The target is a DUF4468 domain-containing protein from Bacteroidota, possibly just one domain of it, and the binder is a 69-residue minibinder.

Target: MISKKLFTLSWILLCSLFAIAQMPLDPKTGKFKYQEVVHAEGSQQEMFVRAVSWVNNNYKNAAAVTSVRDPHTGVIEGNHRIQIRLLNKDSIVEVGEMVLYHFKLQFKEGRYRYTFDKFLVRKQSRFALEQWTEKDSPDYREDQAMIQEIVDQRISQLIASLKETMDPKKEKEEEEW

Starting binder: QRKYTRAELREIERRLQQKVKASGGSPEARRALQAFLALAPEANEDEDEDALVPVDREKIEELLRFLAQ

In silico complex, binder last:
């Protein structure tokens, strides 16, 4: 059995090898997509309530962010943005483009599924984020790896927050005061 | 995750910017500031300064160690 320290070191080394700012791709479409079915105890309605809390905790204007909040079907859908900020060659922080994304949460008894997808860059027009990553594309950008890292860190932060909020053990600990 | 107010995050950014300026744009200071920009999304116009923002614990602690040098 590999010790926890050796396993942790191995995972750190593996993450370093793959931490070159790569967002997961849907192998069926070639588009960036974060999707997972997560098991958690509770009814569809209990999970919906937890997910409303998650939206409120992570987005200041939850009403503007969500386009669907349907407790009957157990669906929350929304759209939001990530403001890109990059350090330029003169060591000045520049406000760059916005990356728009869609998210969807679906609930069933004992499980939920999150999806983050439809990543678009907003400049004068909107286009798919993947277009910045293809070297033969007229929209290719040399800093696309850093931009992917910015987006990936934000989506990963949102997913981690979601998993914490959807965990009923965390909810019970707060209620035991 | 660690939670910080927007005011605290702006102060960390300010300190990183000072480190970049003091070092004449050293590669290490520039990397630290760029990592912070990825870690801490910019606040919306009306966001409460006391609102808590979760950030990756290991990453923010690494940046804070850099600032303490």
């Amino acid at each position: 059995m590999i010790s926890k320290k050796l396993f942790t070191l191995s995972w750190i080394l593996l993450c370093s090898l793959f931490a070159i700012a790569q967002m997961p791709l849907d192998p069926k479409t070639g588009k960036f997509k974060y999707q997972e079915v997560v098991h958690a105890e509770g009814s569809q309605q209990e999970m919906f309530v937890r997910a409303v809390s998650w939206v409120n905790n992570n987005y200041k204007n939850a009403a503007a962010v969500t386009s669907v909040r349907d407790p009957h079907t157990g669906v929350i859908e929304g759209n939001h943005r990530i403001q890109i900020r990059l350090l330029n060659k003169d060591s000045i922080v520049e406000v760059g483009e916005m990356v728009l994304y869609h998210f969807k949460l679906q609930f069933k008894e004992g499980r939920y599924r999150y999806t983050f997808d439809k990543f678009l860059v907003r400049k004068q027009s909107r286009f798919a984020l993947e277009q910045w990553t293809e070297k033969d594309s007229p929209d290719y950008r040399e800093d696309q790896a850093m931009i992917q890292e910015i987006v990936d860190q934000r989506i990963s932060q949102l997913i981690a927050s979601l998993k914490e909020t959807m965990d009923p053990k965390k909810e019970k600990e707060e209620e035991e005061w | 995750q660690r939670k910080y107010t927007r005011a605290e995050l702006r102060e960390i950014e300010r300190r990183l910017q000072q480190k970049v300026k003091a070092s004449g744009g050293s590669p290490e200071a520039r990397r630290a500031l760029q990592a912070f920009l990825a870690l801490a999304p910019e606040a919306n116009e009306d966001e409460d300064e006391d609102a808590l923002v979760p950030v990756d614990r290991e990453k923010i602690e690494e940046l804070l160690r850099f600032l303490a040098q």

The binder's second helix lies across target strand residues R85, L86, L87 and V93 and reaches helical M146 and I150. Binder E13 and E42 form salt bridges with target R85, while the backbone of binder P54 hydrogen-bonds to target Q157.

All structures and binding outcomes here are computed, not measured. Each step makes two swaps in the parent, the best design so far, which is replaced only when a variant ranks better.

## Step 1: A51S/P54Q

Binder A51 has no steady contact, and P54 bonds to target Q157 through its backbone. What does A51S/P54Q do?

Result: The variant ranks better and becomes the parent. Q54 rests against target S161, S51 grazes target K60, and the backbone of binder L39 now bonds to Q157. Glutamine's longer reach may help, though either swap could be responsible.

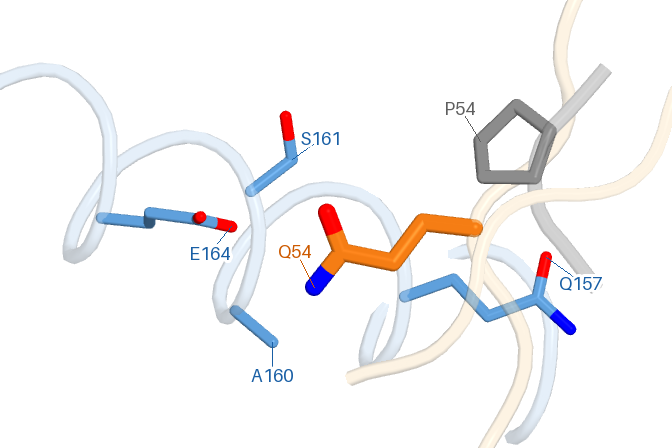
P54Q near target Q157, A160, S161 and E164, with the old side chain gray, the new one orange and target residues blue. Here and below, any dashes link polar atoms that lie close in one sampled model; the description keeps to bonds found in a majority of the models.

## Step 2: E13I/R31K

Binder E13, in the first helix, pairs with target R85, and R31, in the second, leans on target F18. How does E13I/R31K fare?

Result: It ranks far worse. The binder cannot be placed reliably, so its new contacts are unknown. Isoleucine cannot form a salt bridge, which is one possible cause.

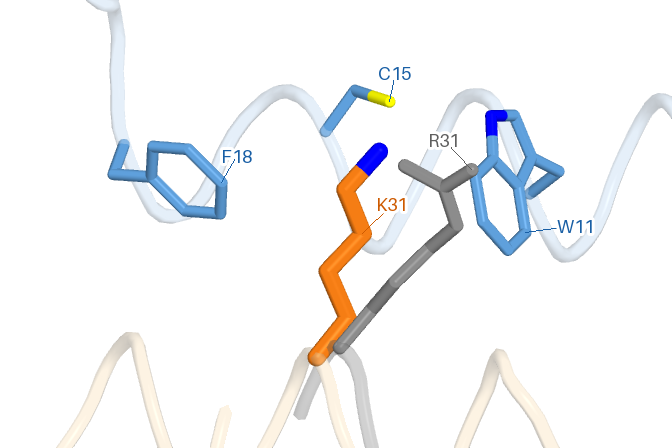
R31K near target W11, C15 and F18.

## Step 3: E28K/Q34V

In the binder's second helix, E28 has no steady partner, while Q34 bonds to the target's L87 backbone and touches M146. What follows from E28K/Q34V?

Result: The design ranks worse. K28 finds no partner either. V34 touches L87 and M146, but its nonpolar side chain cannot keep the hydrogen bond, which may matter.

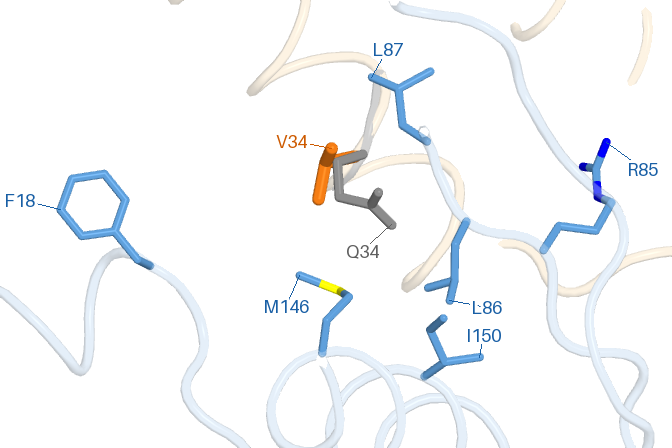
Q34V among target R85, L86, L87 and M146.

## Step 4: R30H/D48T

Binder R30 lies against target L87 and bonds to S91 and the N88 backbone. Binder loop residue D48 pairs with target K60. Where does R30H/D48T rank?

Result: It ranks worse than the parent. The shorter H30 keeps L87 and S91 but misses N88, and uncharged T48 only brushes K60. Either loss could explain the drop.

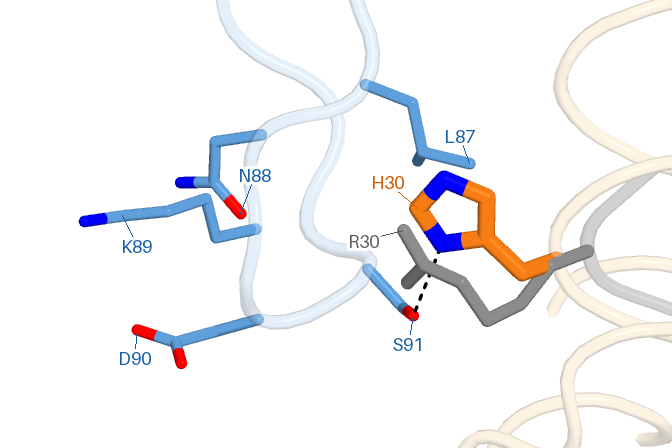
R30H beside target L87, N88 and S91.

## Step 5: E13D/V55S

Binder E13 forms its salt bridge with target R85, and strand residue V55 skims target Q157. What happens with E13D/V55S?

Result: This pair ranks far worse, although D13 keeps the bridge and S55 still skims Q157. Elsewhere, binder E42 loses R85 and binder L39 loses Q157. The shorter acid may shift the fit, but the swapped residues' own contacts offer no explanation.

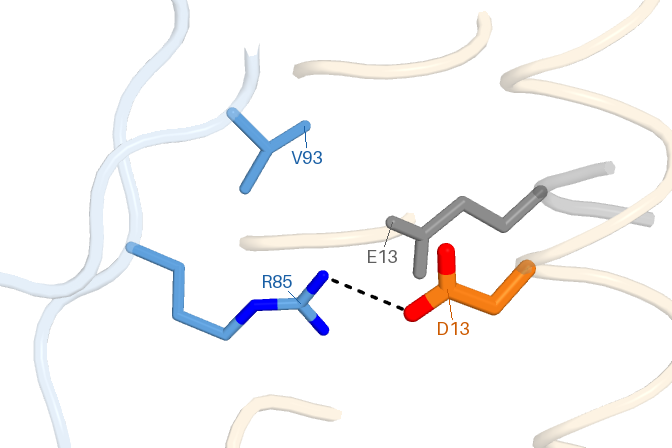
E13D near target R85 and V93.

## Step 6: P27I/Q34N

Binder P27, in the second helix, makes no lasting contact. Q34 spans the target's L87 backbone and M146. What is the effect of P27I/Q34N?

Result: The variant ranks far worse. N34 keeps the L87 bond but no longer reaches M146, and binder D48 loses its bridge to target K60. Asparagine may be too short, although I27, still without a partner, could alter the helix.

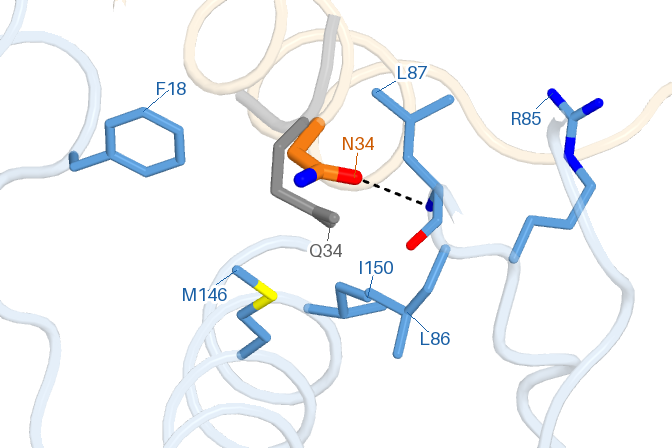
Q34N among target R85, L86, L87 and M146.

## Step 7: Q1M/L39I

The binder's terminal Q1 has no steady contact, and L39 bonds to target Q157 through its backbone. How does Q1M/L39I compare?

Result: It ranks better, giving a new parent with a shifted pose. M1 lies along target Q157, S161 and E164, bonding to E164 through its backbone. I39 retains its bond, and binder K3 gains one to target N57. Methionine's flexible, nonpolar chain plausibly covers more of the target helix, though I39 may contribute.

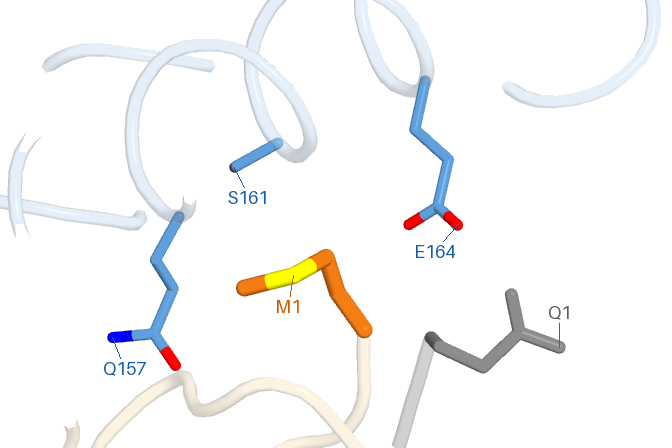
Q1M beside target Q157, S161 and E164.

## Step 8: I39M/E42N

Binder I39 holds target Q157 by its backbone, while loop residue E42 touches target Q83 and bonds to its backbone. What does I39M/E42N bring?

Result: The design ranks worse. M39 preserves the bond, but N42 has no steady partner, and bonds to target N57, N58 and R81 disappear. A shorter, neutral residue may suit this arginine-flanked spot less well.

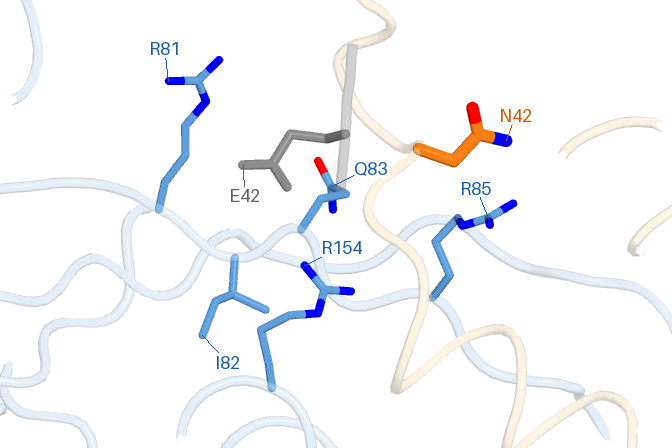
E42N near target R81, Q83, R85 and R154.

## Step 9: L37F/S51T

Binder L37, in the second helix, sits against target R85 and V93, and S51 grazes target K60. What comes of L37F/S51T?

Result: This variant ranks worse. F37 keeps both contacts and adds a backbone bond to target R154, and T51 bonds to K60. However, the bonds to target N57 and N58 are lost, perhaps because the bulkier ring nudges the binder.

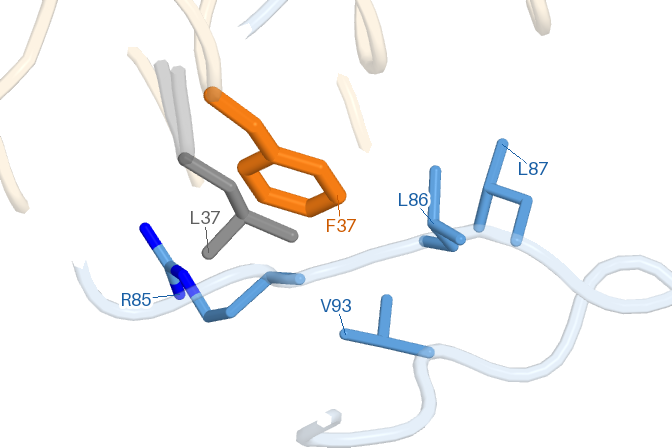
L37F beside target R85, L86, L87 and V93.

## Step 10: Q17I/A38V

Binder Q17, in the first helix, brushes target V93. A38 nestles against target I150 and Q153, with a backbone bond to R154. How does Q17I/A38V do?

Result: It ranks worse. I17 has no steady contact, and V38 keeps I150 and Q153 but loses the R154 bond. Branched valine may be too bulky here.

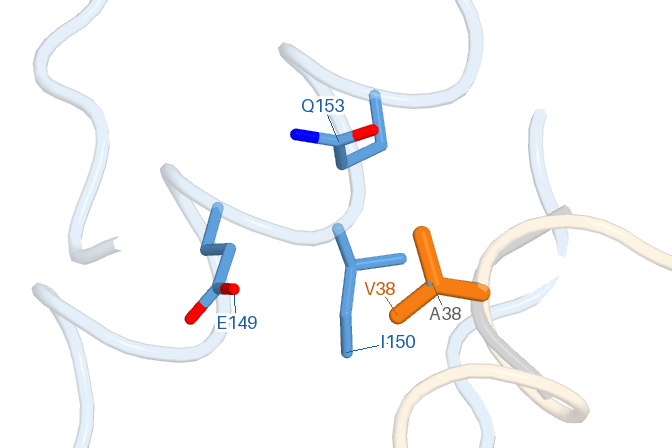
A38V near target E149, I150 and Q153.

## Step 11: M1K/E13D

Binder M1 covers target Q157, S161 and E164, and E13 pairs with target R85. What does M1K/E13D change?

Result: The pair ranks far worse. K1 touches only E164, and D13 makes just a glancing contact with R85. Both losses could matter; with step 5, this suggests aspartate is a poor substitute at 13.

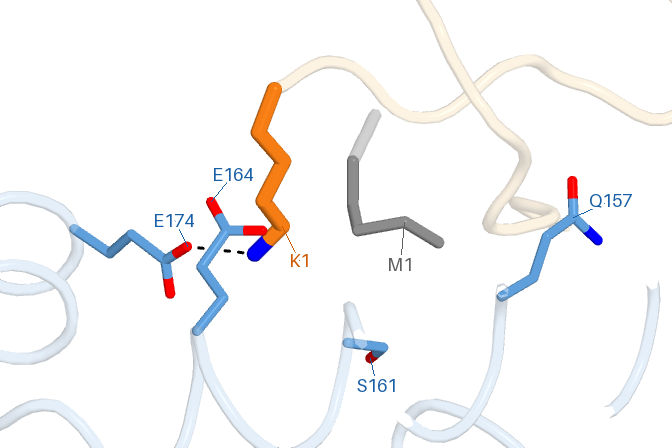
M1K near target Q157, S161 and E164.

## Step 12: E13R/R30H

Binder E13 bridges to target R85, while R30 engages target L87, N88 and S91. Where does E13R/R30H land?

Result: It ranks far worse, and the pose shifts. R13 has no steady contact, and H30 again misses N88. The drop exceeds that of step 4, which shared R30H, so repulsion between R13 and R85 is a plausible added cost.

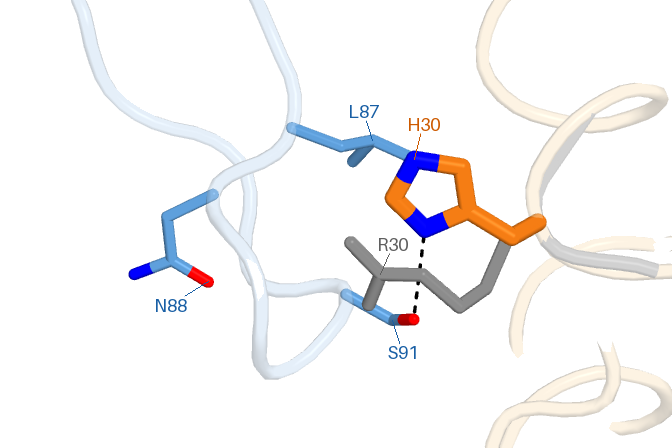
R30H near target L87, N88 and S91, with the old binder laid onto the new pose.

## Step 13: L33Q/Q54K

Binder L33, in the second helix, meets target L87, and strand residue Q54 bonds to target N58 and S161. What follows from L33Q/Q54K?

Result: The design ranks far worse. Q33 still meets L87, but puts a polar group against a hydrophobic one. K54 loses both bonds, perhaps because lysine can only donate hydrogen bonds, whereas glutamine also accepts them.

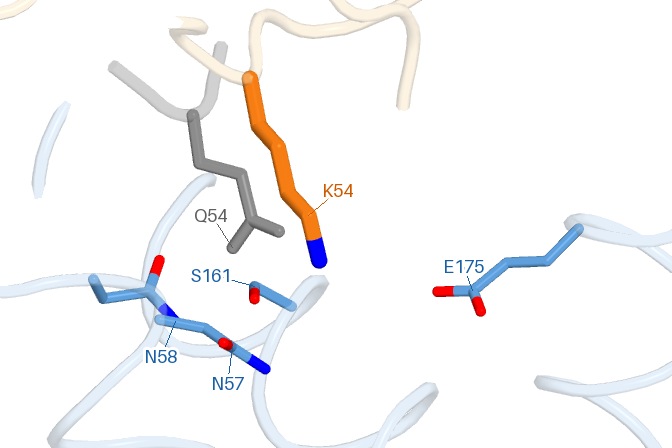
Q54K near target N57, N58 and S161.

## Step 14: M1Q/I39A

Binder M1 lies along target Q157, S161 and E164, and the I39 backbone bonds to Q157. How does M1Q/I39A fare?

Result: It ranks worse. Q1 touches only target A160 and E164, the A39 backbone bonds to target Q153 instead, and bonds to target N57 and N58 vanish. This fits a preference for methionine at 1 without isolating it.

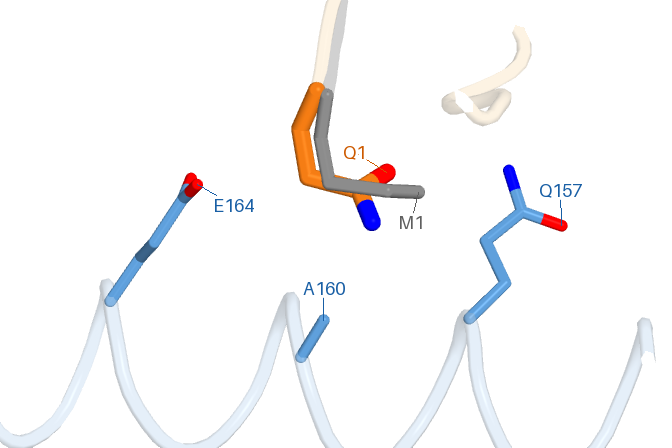
M1Q near target Q157, A160 and E164, with the old binder laid onto the new pose.

## Step 15: A40V/K59R

Binder loop residue A40 bonds to target R154 through its backbone, and K59, in the third helix, skims target Q153. What does A40V/K59R do?

Result: The variant ranks better and becomes the parent. V40 only grazes R154, but R59 hydrogen-bonds to Q153, and binder M1 also reaches target A160. Arginine's longer reach and extra donors may account for the gain.

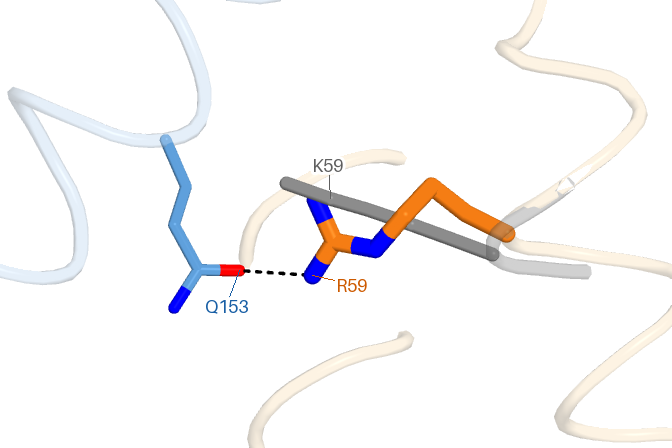
K59R beside target Q153.

## Step 16: A38S/D56S

Binder A38 rests on target I150 and Q153, while loop residue D56 touches target Q157 and bonds to it through its backbone. What happens with A38S/D56S?

Result: The design ranks about the same, so the parent stays. S38 keeps its contacts and adds a backbone bond to target R154, while S56 retains only its backbone bond. Gains and losses may cancel.

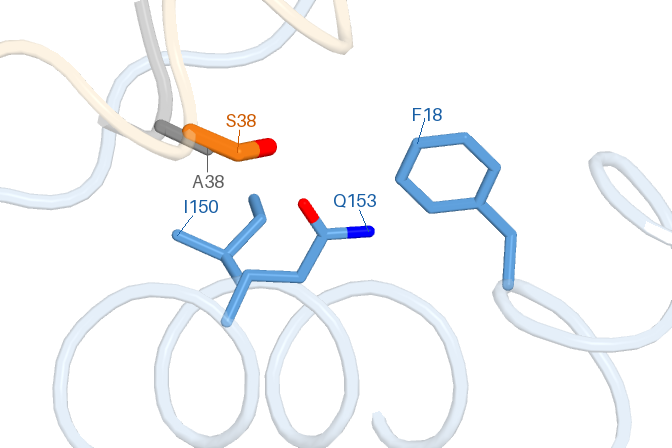
A38S near target F18, I150 and Q153.

## What this target wants

The best design comes from step 15 and ranks far better than the start, with a confidently predicted interface. It carries Q1M/L39I/A40V/A51S/P54Q/K59R.

Final binder: MRKYTRAELREIERRLQQKVKASGGSPEARRALQAFLAIVPEANEDEDEDSLVQVDRERIEELLRFLAQ

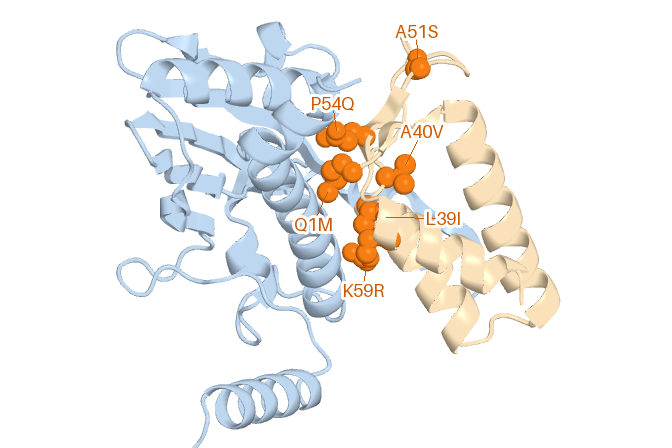
The final complex, with the target pale blue, the binder pale orange and side chains that differ from the start as orange spheres.

Because swaps came in pairs, individual preferences are inferred. Along the target's strands, the predictions favor binder glutamate at 13 for R85, arginine at 30 for N88 and S91, and glutamate at 42 for Q83. They favor leucines at 33 and 37 against L87 and V93, and glutamine at 34 to span the strand backbone and M146.

On the target's helices, they favor binder methionine at 1 along Q157 to E164, a small residue at 38 against I150, glutamine at 54 for N58 and S161, and arginine at 59 for Q153. Binder 39 and 56 hold Q157 through backbone bonds.

The predictions discourage shortening the polar side chains at 13, 30, 34 and 42, removing or reversing the charge at 13, adding bulk at 37 or 38, and placing lysine at 1 or 54.